Mutational analysis of a minibinder designed against the USG-1 protein homolog

The target was the USG-1 protein homolog (usg) of Azotobacter vinelandii.

Target sequence: MSPAIDIAIVGATGTVGAAIVEILEERDFPVGQLHLLASPASAGKSVSFKGRNLRVKSIEAFDFAQVRLVFFAAGQAVTRQYASQARAAGCMLVDLSGALPLQQAPRVVAEVNPQVLEKLEAPCQVTSPASQVVALALALAPLRPLVRWRHLGVTACLPVSSLGREGVAELARQTTELLNGRPPKPRFFDRQIAFNLLGRVGDSDTAGHTGLERRLVEESRQVLDAPELKISVTCLMAPVFFGDSLSLAVQASQAIDPSAVRAALERAPGLELIEPDDCPTVIGDAVGQDVAYVGRVRTGVDDACELDLWIASDNVRKGSALNAVQLAELLIKQGR

Starting binder sequence: SEDQVLELFYWAMRIWWEALLLMRQGDKEGAIKKLEEAKKIFEEIKRLNPDDPEIKELVKKIDELIEEVKRGDPNALEKVEELLMELFRILYELEES

Predicted starting complex, target first:
Amino acid sequence: MSPAIDIAIVGATGTVGAAIVEILEERDFPVGQLHLLASPASAGKSVSFKGRNLRVKSIEAFDFAQVRLVFFAAGQAVTRQYASQARAAGCMLVDLSGALPLQQAPRVVAEVNPQVLEKLEAPCQVTSPASQVVALALALAPLRPLVRWRHLGVTACLPVSSLGREGVAELARQTTELLNGRPPKPRFFDRQIAFNLLGRVGDSDTAGHTGLERRLVEESRQVLDAPELKISVTCLMAPVFFGDSLSLAVQASQAIDPSAVRAALERAPGLELIEPDDCPTVIGDAVGQDVAYVGRVRTGVDDACELDLWIASDNVRKGSALNAVQLAELLIKQGR
Amino acid sequence: SEDQVLELFYWAMRIWWEALLLMRQGDKEGAIKKLEEAKKIFEEIKRLNPDDPEIKELVKKIDELIEEVKRGDPNALEKVEELLMELFRILYELEES
Repeated sequence: MSPAIDIAIVGATGTVGAAIVEILEERDFPVGQLHLLASPASAGKSVSFKGRNLRVKSIEAFDFAQVRLVFFAAGQAVTRQYASQARAAGCMLVDLSGALPLQQAPRVVAEVNPQVLEKLEAPCQVTSPASQVVALALALAPLRPLVRWRHLGVTACLPVSSLGREGVAELARQTTELLNGRPPKPRFFDRQIAFNLLGRVGDSDTAGHTGLERRLVEESRQVLDAPELKISVTCLMAPVFFGDSLSLAVQASQAIDPSAVRAALERAPGLELIEPDDCPTVIGDAVGQDVAYVGRVRTGVDDACELDLWIASDNVRKGSALNAVQLAELLIKQGR
Repeated sequence: SEDQVLELFYWAMRIWWEALLLMRQGDKEGAIKKLEEAKKIFEEIKRLNPDDPEIKELVKKIDELIEEVKRGDPNALEKVEELLMELFRILYELEES
């Protein structure tokens, strides 16, 4: 029933941008004109949409007055450079980079805190949070009414695709080099990632935390509406092409009933609870799916007040492009 | 351009993994749809590299594999998995050029 809306996708040549195009078509989003934007170096590519070929344009000459909605699916620098122009032109913004401040463009997960969208003044700015925050929020939000949380421990195993095409290319190259009996030559990473784990993603600040780790803390508090929650995060790079894997350890003030937790997870939107004897994986379960997978739900070895669980989720689809399109759907449904 | 071919290849690899997951879940119709999507992208890669015999052979293997999946060949899943290793090798070759 919503009228067609003219849309721009910034970063349309990247993996997330391509997924946004695919999902807009799959979900029959009411797209009017669709403008695919990229850097001048990437412009000129043709992308199929609903049986039509669309040419990717340079963002540098684009007039945002042509569109009502902009997805920012490129890096933070691009969002910082162009978001003000798009807002000044009256566009609604869905940012995936995290460059906009939490107060200006709140972090929203469609199944968790959609009511935040109702309070935004036009033109609306919203951020689809880091893909790891999307995943953890889907699992933890249904559990908030059951127990009082005191602390959340997160170990996030990131795929190389979280760093874009170059990360994927380097894992592939190093793997092939090693399997062909040749020494790997790191080019994008500063050391071998194939058959390895890198216990840090990005540079640390003076207190030893990376920007991504701090981002996950801030965004999780906002999405879960838990400003007092203490959160410890380690992000590591795993030798995996696609999909986030997360270990969550939740400390509560009271003993946790695992049966009540499993029942809540069974009903949770955007989430699939795996068989009790199994563990979800990114390649076996999550990649390409519209839900996050949770398993290994159990209390602590010596602590009935601790809950431990494992999540596998698609960092490109559910964790990024799909959530962003769902936010746009909610904004349109509200008449925005 | 070389960047365009690499972008297409990465997207096609992602779709290939989606097809593999759908096959593991028993969604044969969904898997075939994804394999056909991947094939279209590999055809574009072939168009951009018309003289590359490895890319020509890759596209031929993909065509044959899609037909095996449609026929319900009991070994189709294993072959989709095996082709993934070949995609890694070809990606390596493209990065070296």

All structures and effects on binding reported here were computational predictions, not experimental measurements.

The first variant, E95Q in binder helix 4, ranked as poorly as the starting design. Neither sequence could be placed reliably on the target, and the starting design remained the running best.

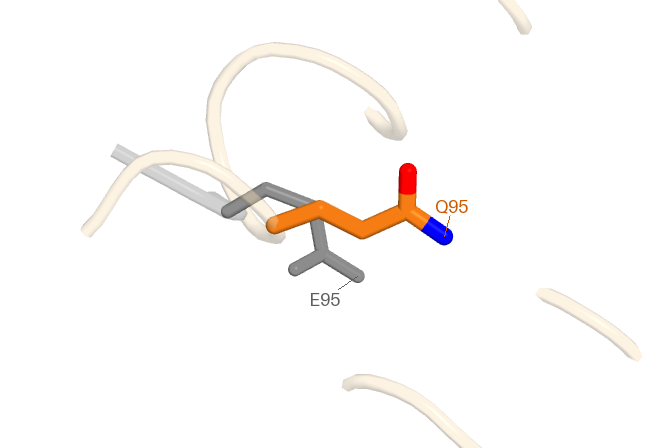
E95Q, with the old side chain in gray and the new in orange; target residues, otherwise blue, are too distant to be drawn. The close-ups each come from a single predicted structure, whose polar contacts are dashed; the text counts only contacts that most of the models share.

W17V and L21I, in helix 1, left predicted binding unchanged. With these two β-branched side chains the binder still lacked a well-defined binding mode, and neither was kept.

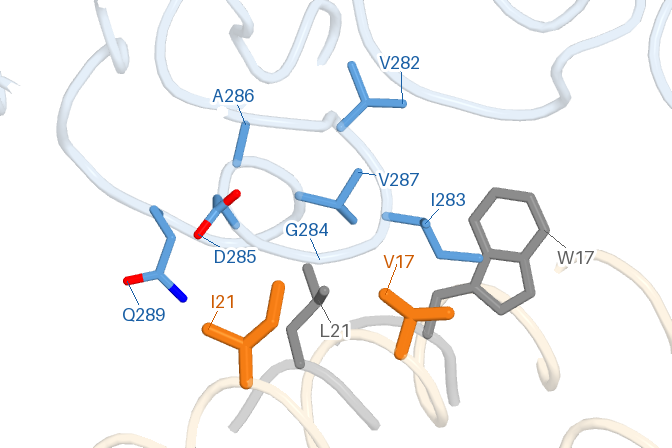
W17V and L21I near target residues Val282 to Val287 and Gln289.

The helix 1 combination L6M, W17F, E18I and L21R ranked higher and became the running best. A defined interface emerged, in which binder Phe17 lay against the hydrophobic target residues Phe241, Phe242 and Ile283, and Ile18 met target Val287 and Gly288. Binder Arg21 ran along target Gly284, Asp285 and Gln289 and hydrogen-bonded to the Val287 backbone, while Met6 made no persistent contact. The fit to these target loops probably explained the gain, although no mutation was tested alone.

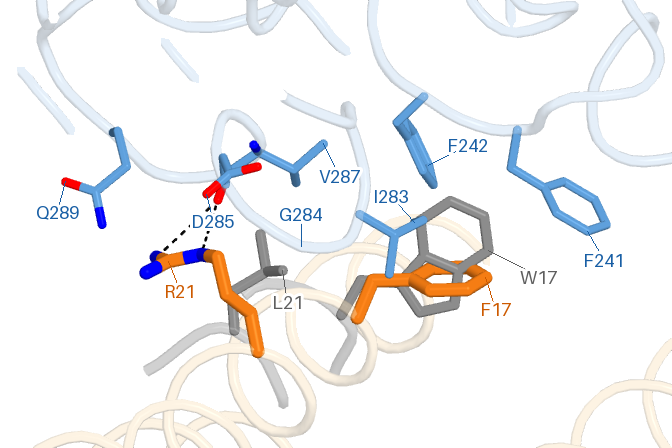
W17F and L21R with target Phe241, Phe242, Ile283, Asp285 and Val287.

W11R, R21L and M85T together were predicted to be deleterious and were discarded. The binder's placement became uncertain again. Its Trp11 had contacted target Thr15, Ala18 and Ala19, whereas Met85 had no stable partner. A leucine side chain cannot replace the hydrogen bond made by Arg21, which may have contributed to the loss.

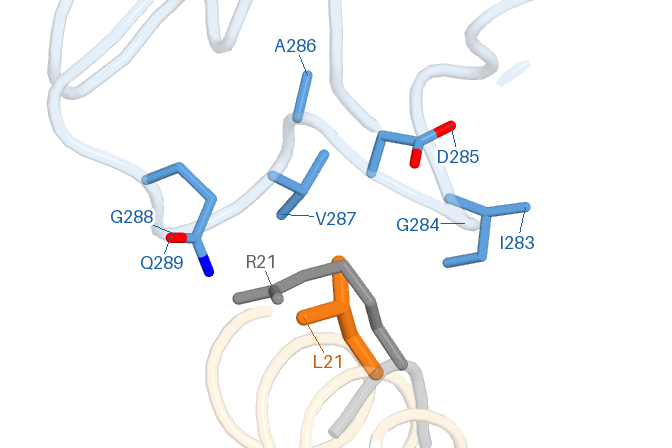
R21L beside the target loop from Ile283 to Gln289.

L91I, in helix 4, was disfavored by the calculation and was not retained. Leu91 had rested on target Ala172, and the isoleucine variant gave no reliable complex. Branching next to the backbone may have fitted poorly against this target helix.

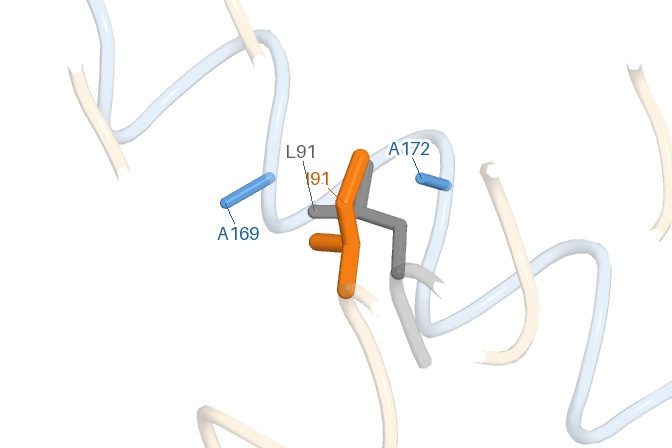
L91I with target Ala169 and Ala172.

With R89E and L91F, predicted binding was greatly improved, and this variant became the running best. Binder Phe91 covered target Ala169 as well as Ala172, and Glu89 hydrogen-bonded to target Asn180, where Arg89 had made no lasting contact. Binder Met6 also settled against target Arg165, Glu166 and Ala169, while Trp11 lost target Thr15 and Ala19, and binder Glu37 was no longer near the like-charged target Glu22. The small alanines plausibly left room for a broad aromatic ring, but the effects of the two mutations were not separated.

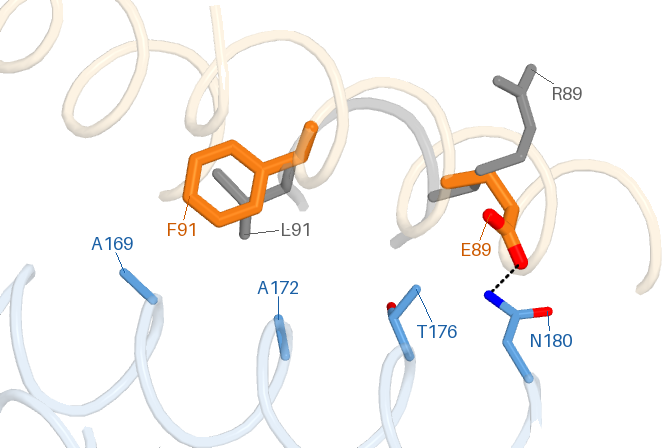
R89E and L91F with target Ala169, Ala172, Thr176 and Asn180.

E95M was predicted to be neutral, so the running best stood. The salt bridge from Glu95 to target Arg173 gave way to a marginal methionine contact, and binder Glu7 lost its bridge to target Arg165. Binder Glu96 approached the like-charged target Glu177. A new hydrogen bond from binder Gln25 to the backbone of target Gly284 may have offset these changes.

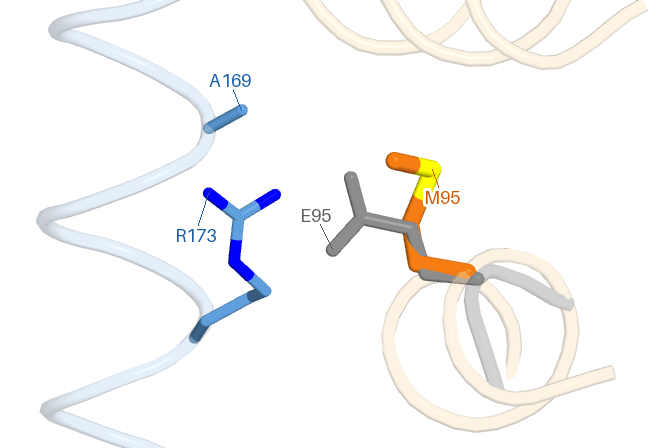
E95M with target Ala169 and Arg173.

F88N, in helix 4, was expected to reduce affinity sharply and was rejected. Phe88 had touched both Thr175 in a target helix and Phe241 in a target loop, and without it no dependable binding mode was found. A small polar amide probably could not fill the space occupied by the hydrophobic ring.

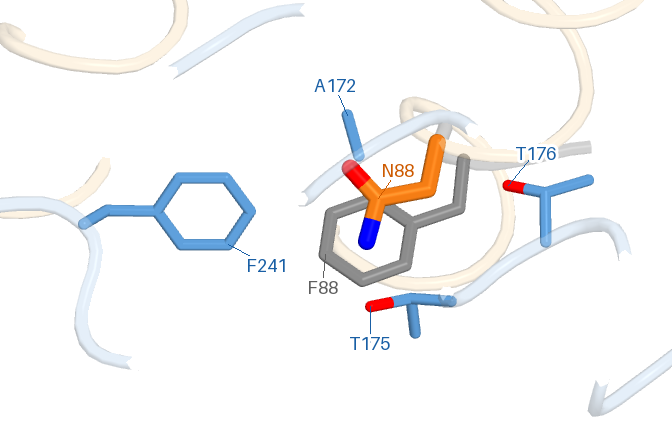
F88N with target Ala172, Thr175, Thr176 and Phe241.

The variant carrying V5L in helix 1 and N49D in a loop ranked about level with the running best and was set aside. Neither position engaged the target before or after mutation. Binder Phe88 lost contact with target Thr175, and binder Glu89 its hydrogen bond to target Asn180, at no evident cost.

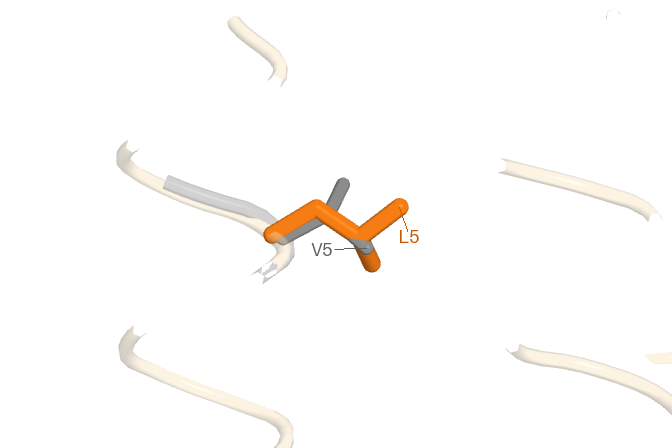
V5L, with no target residue near enough to be drawn.

Pairing the loop mutation D51S with M85Y in helix 4 left predicted binding essentially unchanged, and neither was adopted. Position 51 made no stable contact in either form. Met85 had by then come to lie against target Leu179, a contact that tyrosine did not maintain. Among other shifts, binder Asp3 replaced Glu7 as the salt-bridge partner of target Arg165, and binder Tyr92 reached target Arg182, so gains and losses may have cancelled.

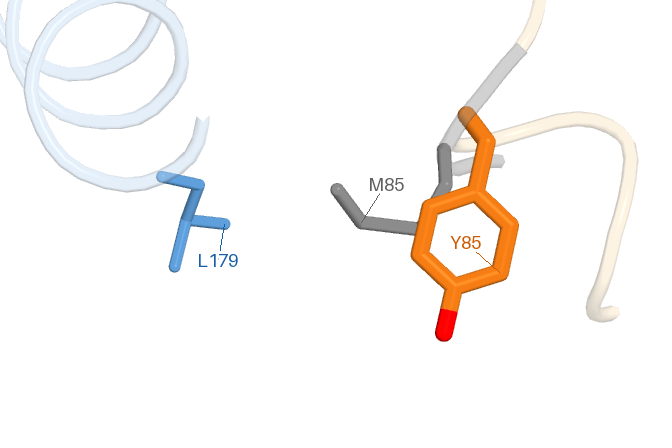
M85Y with target Leu179.

V5L combined with M13L was predicted to be beneficial, and both were carried forward. Binder Leu13, in helix 1, met target Phe241 and Phe242 just as methionine had. Leu5 stayed off the interface, and binder Phe88 lost target Thr175. The earlier neutral result for a variant containing V5L pointed tentatively to M13L, but the contacts did not explain the improvement.

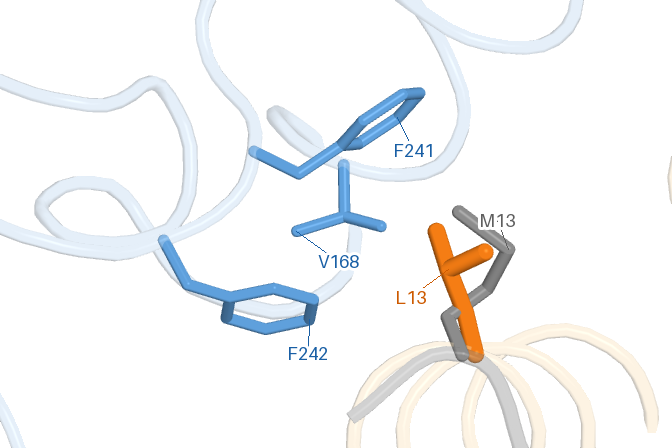
M13L with target Val168, Phe241 and Phe242.

E7M, W11R and N49D were jointly predicted to be neutral and were not kept. Binder Met7 gave up the salt bridge of Glu7 to target Lys45, stayed against Arg165 and added Thr15. Binder Arg11 lost the contact of Trp11 with target Ala18. Binder Asp3 took over the bridge to Lys45 but also sat near the like-charged target Glu166, suggesting a roughly even exchange.

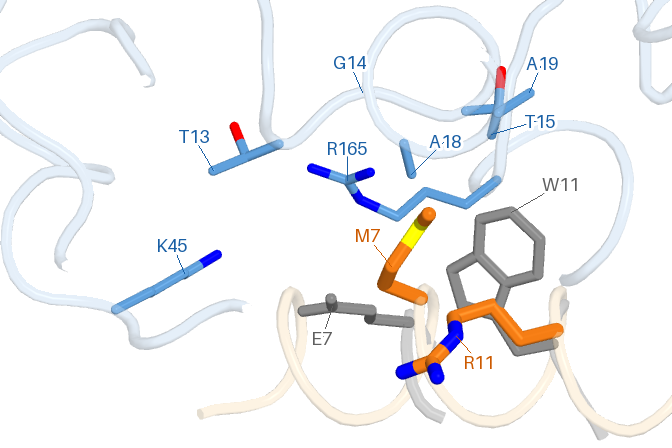
E7M and W11R with target Thr15, Ala18, Lys45 and Arg165.

E7M and W11R combined with E95M were favored by the calculation, and this variant became the running best. Met7 again contacted target Thr15 and Arg165, and Arg11 had no stable partner. Binder Asp3 bridged to target Lys45, this time without a new approach to Glu166. Met95 gave up the salt bridge to target Arg173 and gained nothing in its place. Because E95M alone had been neutral on an earlier background, the benefit appeared to depend on context, and the contacts offered no clear cause.

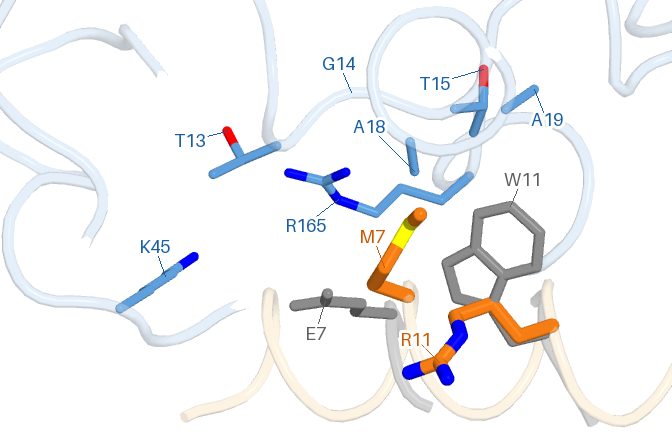
E7M and W11R near target Thr13 to Thr15, Ala18, Ala19, Lys45 and Arg165.

D3W with Y10S, both in helix 1, ranked far lower and was dropped. Trp3 touched target Ser42 and Arg165 but could not form the salt bridges that Asp3 had made to Lys45 and Arg165. Ser10 hydrogen-bonded to target Thr15 and still met Arg165 and Val168, yet no longer reached Phe242 as Tyr10 had. Binder Phe9 also lost target Val168. Removal of the charge, the aromatic ring or both could have caused the decline.

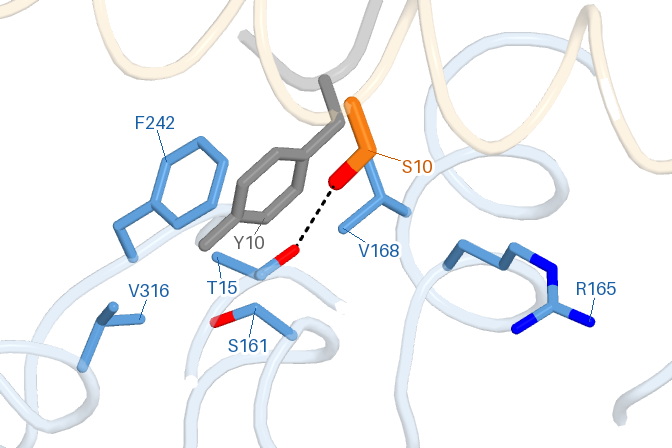
Y10S with target Thr15, Arg165, Val168 and Phe242.

The best design overall was therefore the variant that added E7M, W11R and E95M to the previously retained V5L, L6M, M13L, W17F, E18I, L21R, R89E and L91F. It ranked far above the starting design, and its interface was modelled with confidence.

Final binder sequence: SEDQLMMLFYRALRIWFIALRLMRQGDKEGAIKKLEEAKKIFEEIKRLNPDDPEIKELVKKIDELIEEVKRGDPNALEKVEELLMELFEIFYELMES

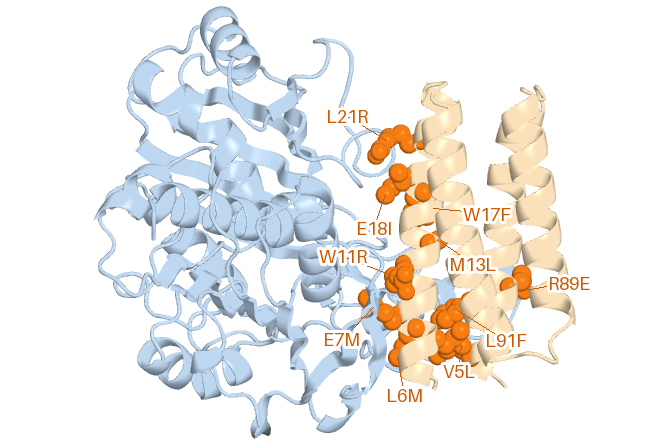
The final complex, with the target in pale blue, the binder in pale orange and side chains that differ from the start as orange spheres.

Taken together, the predictions favored a binder that covered target Phe241 and Phe242 with aromatic or aliphatic side chains, here Tyr10, Leu13 and Phe17 from helix 1 and Phe88 from helix 4. They also favored bulky residues along the target helix from Arg165 to Glu177, supplied by binder Met6, Phe9, Phe91 and Tyr92. At the target loop from Gly284 to Gln289, the preferred designs carried a hydrophobic Ile18 and a long hydrogen-bond donor, Arg21.

Complementary charges surrounded this core: binder Asp3 paired with target Lys45 and Arg165, binder Arg14 with target Asp314, and binder Glu96 with target Arg187. The salt bridges from binder positions 7 and 95 appeared dispensable. The calculations argued most directly against a small polar residue such as asparagine at binder position 88 and β-branched isoleucine at 91. Replacing Asp3, Tyr10 or Arg21 was also disfavored, although each was replaced only alongside other mutations.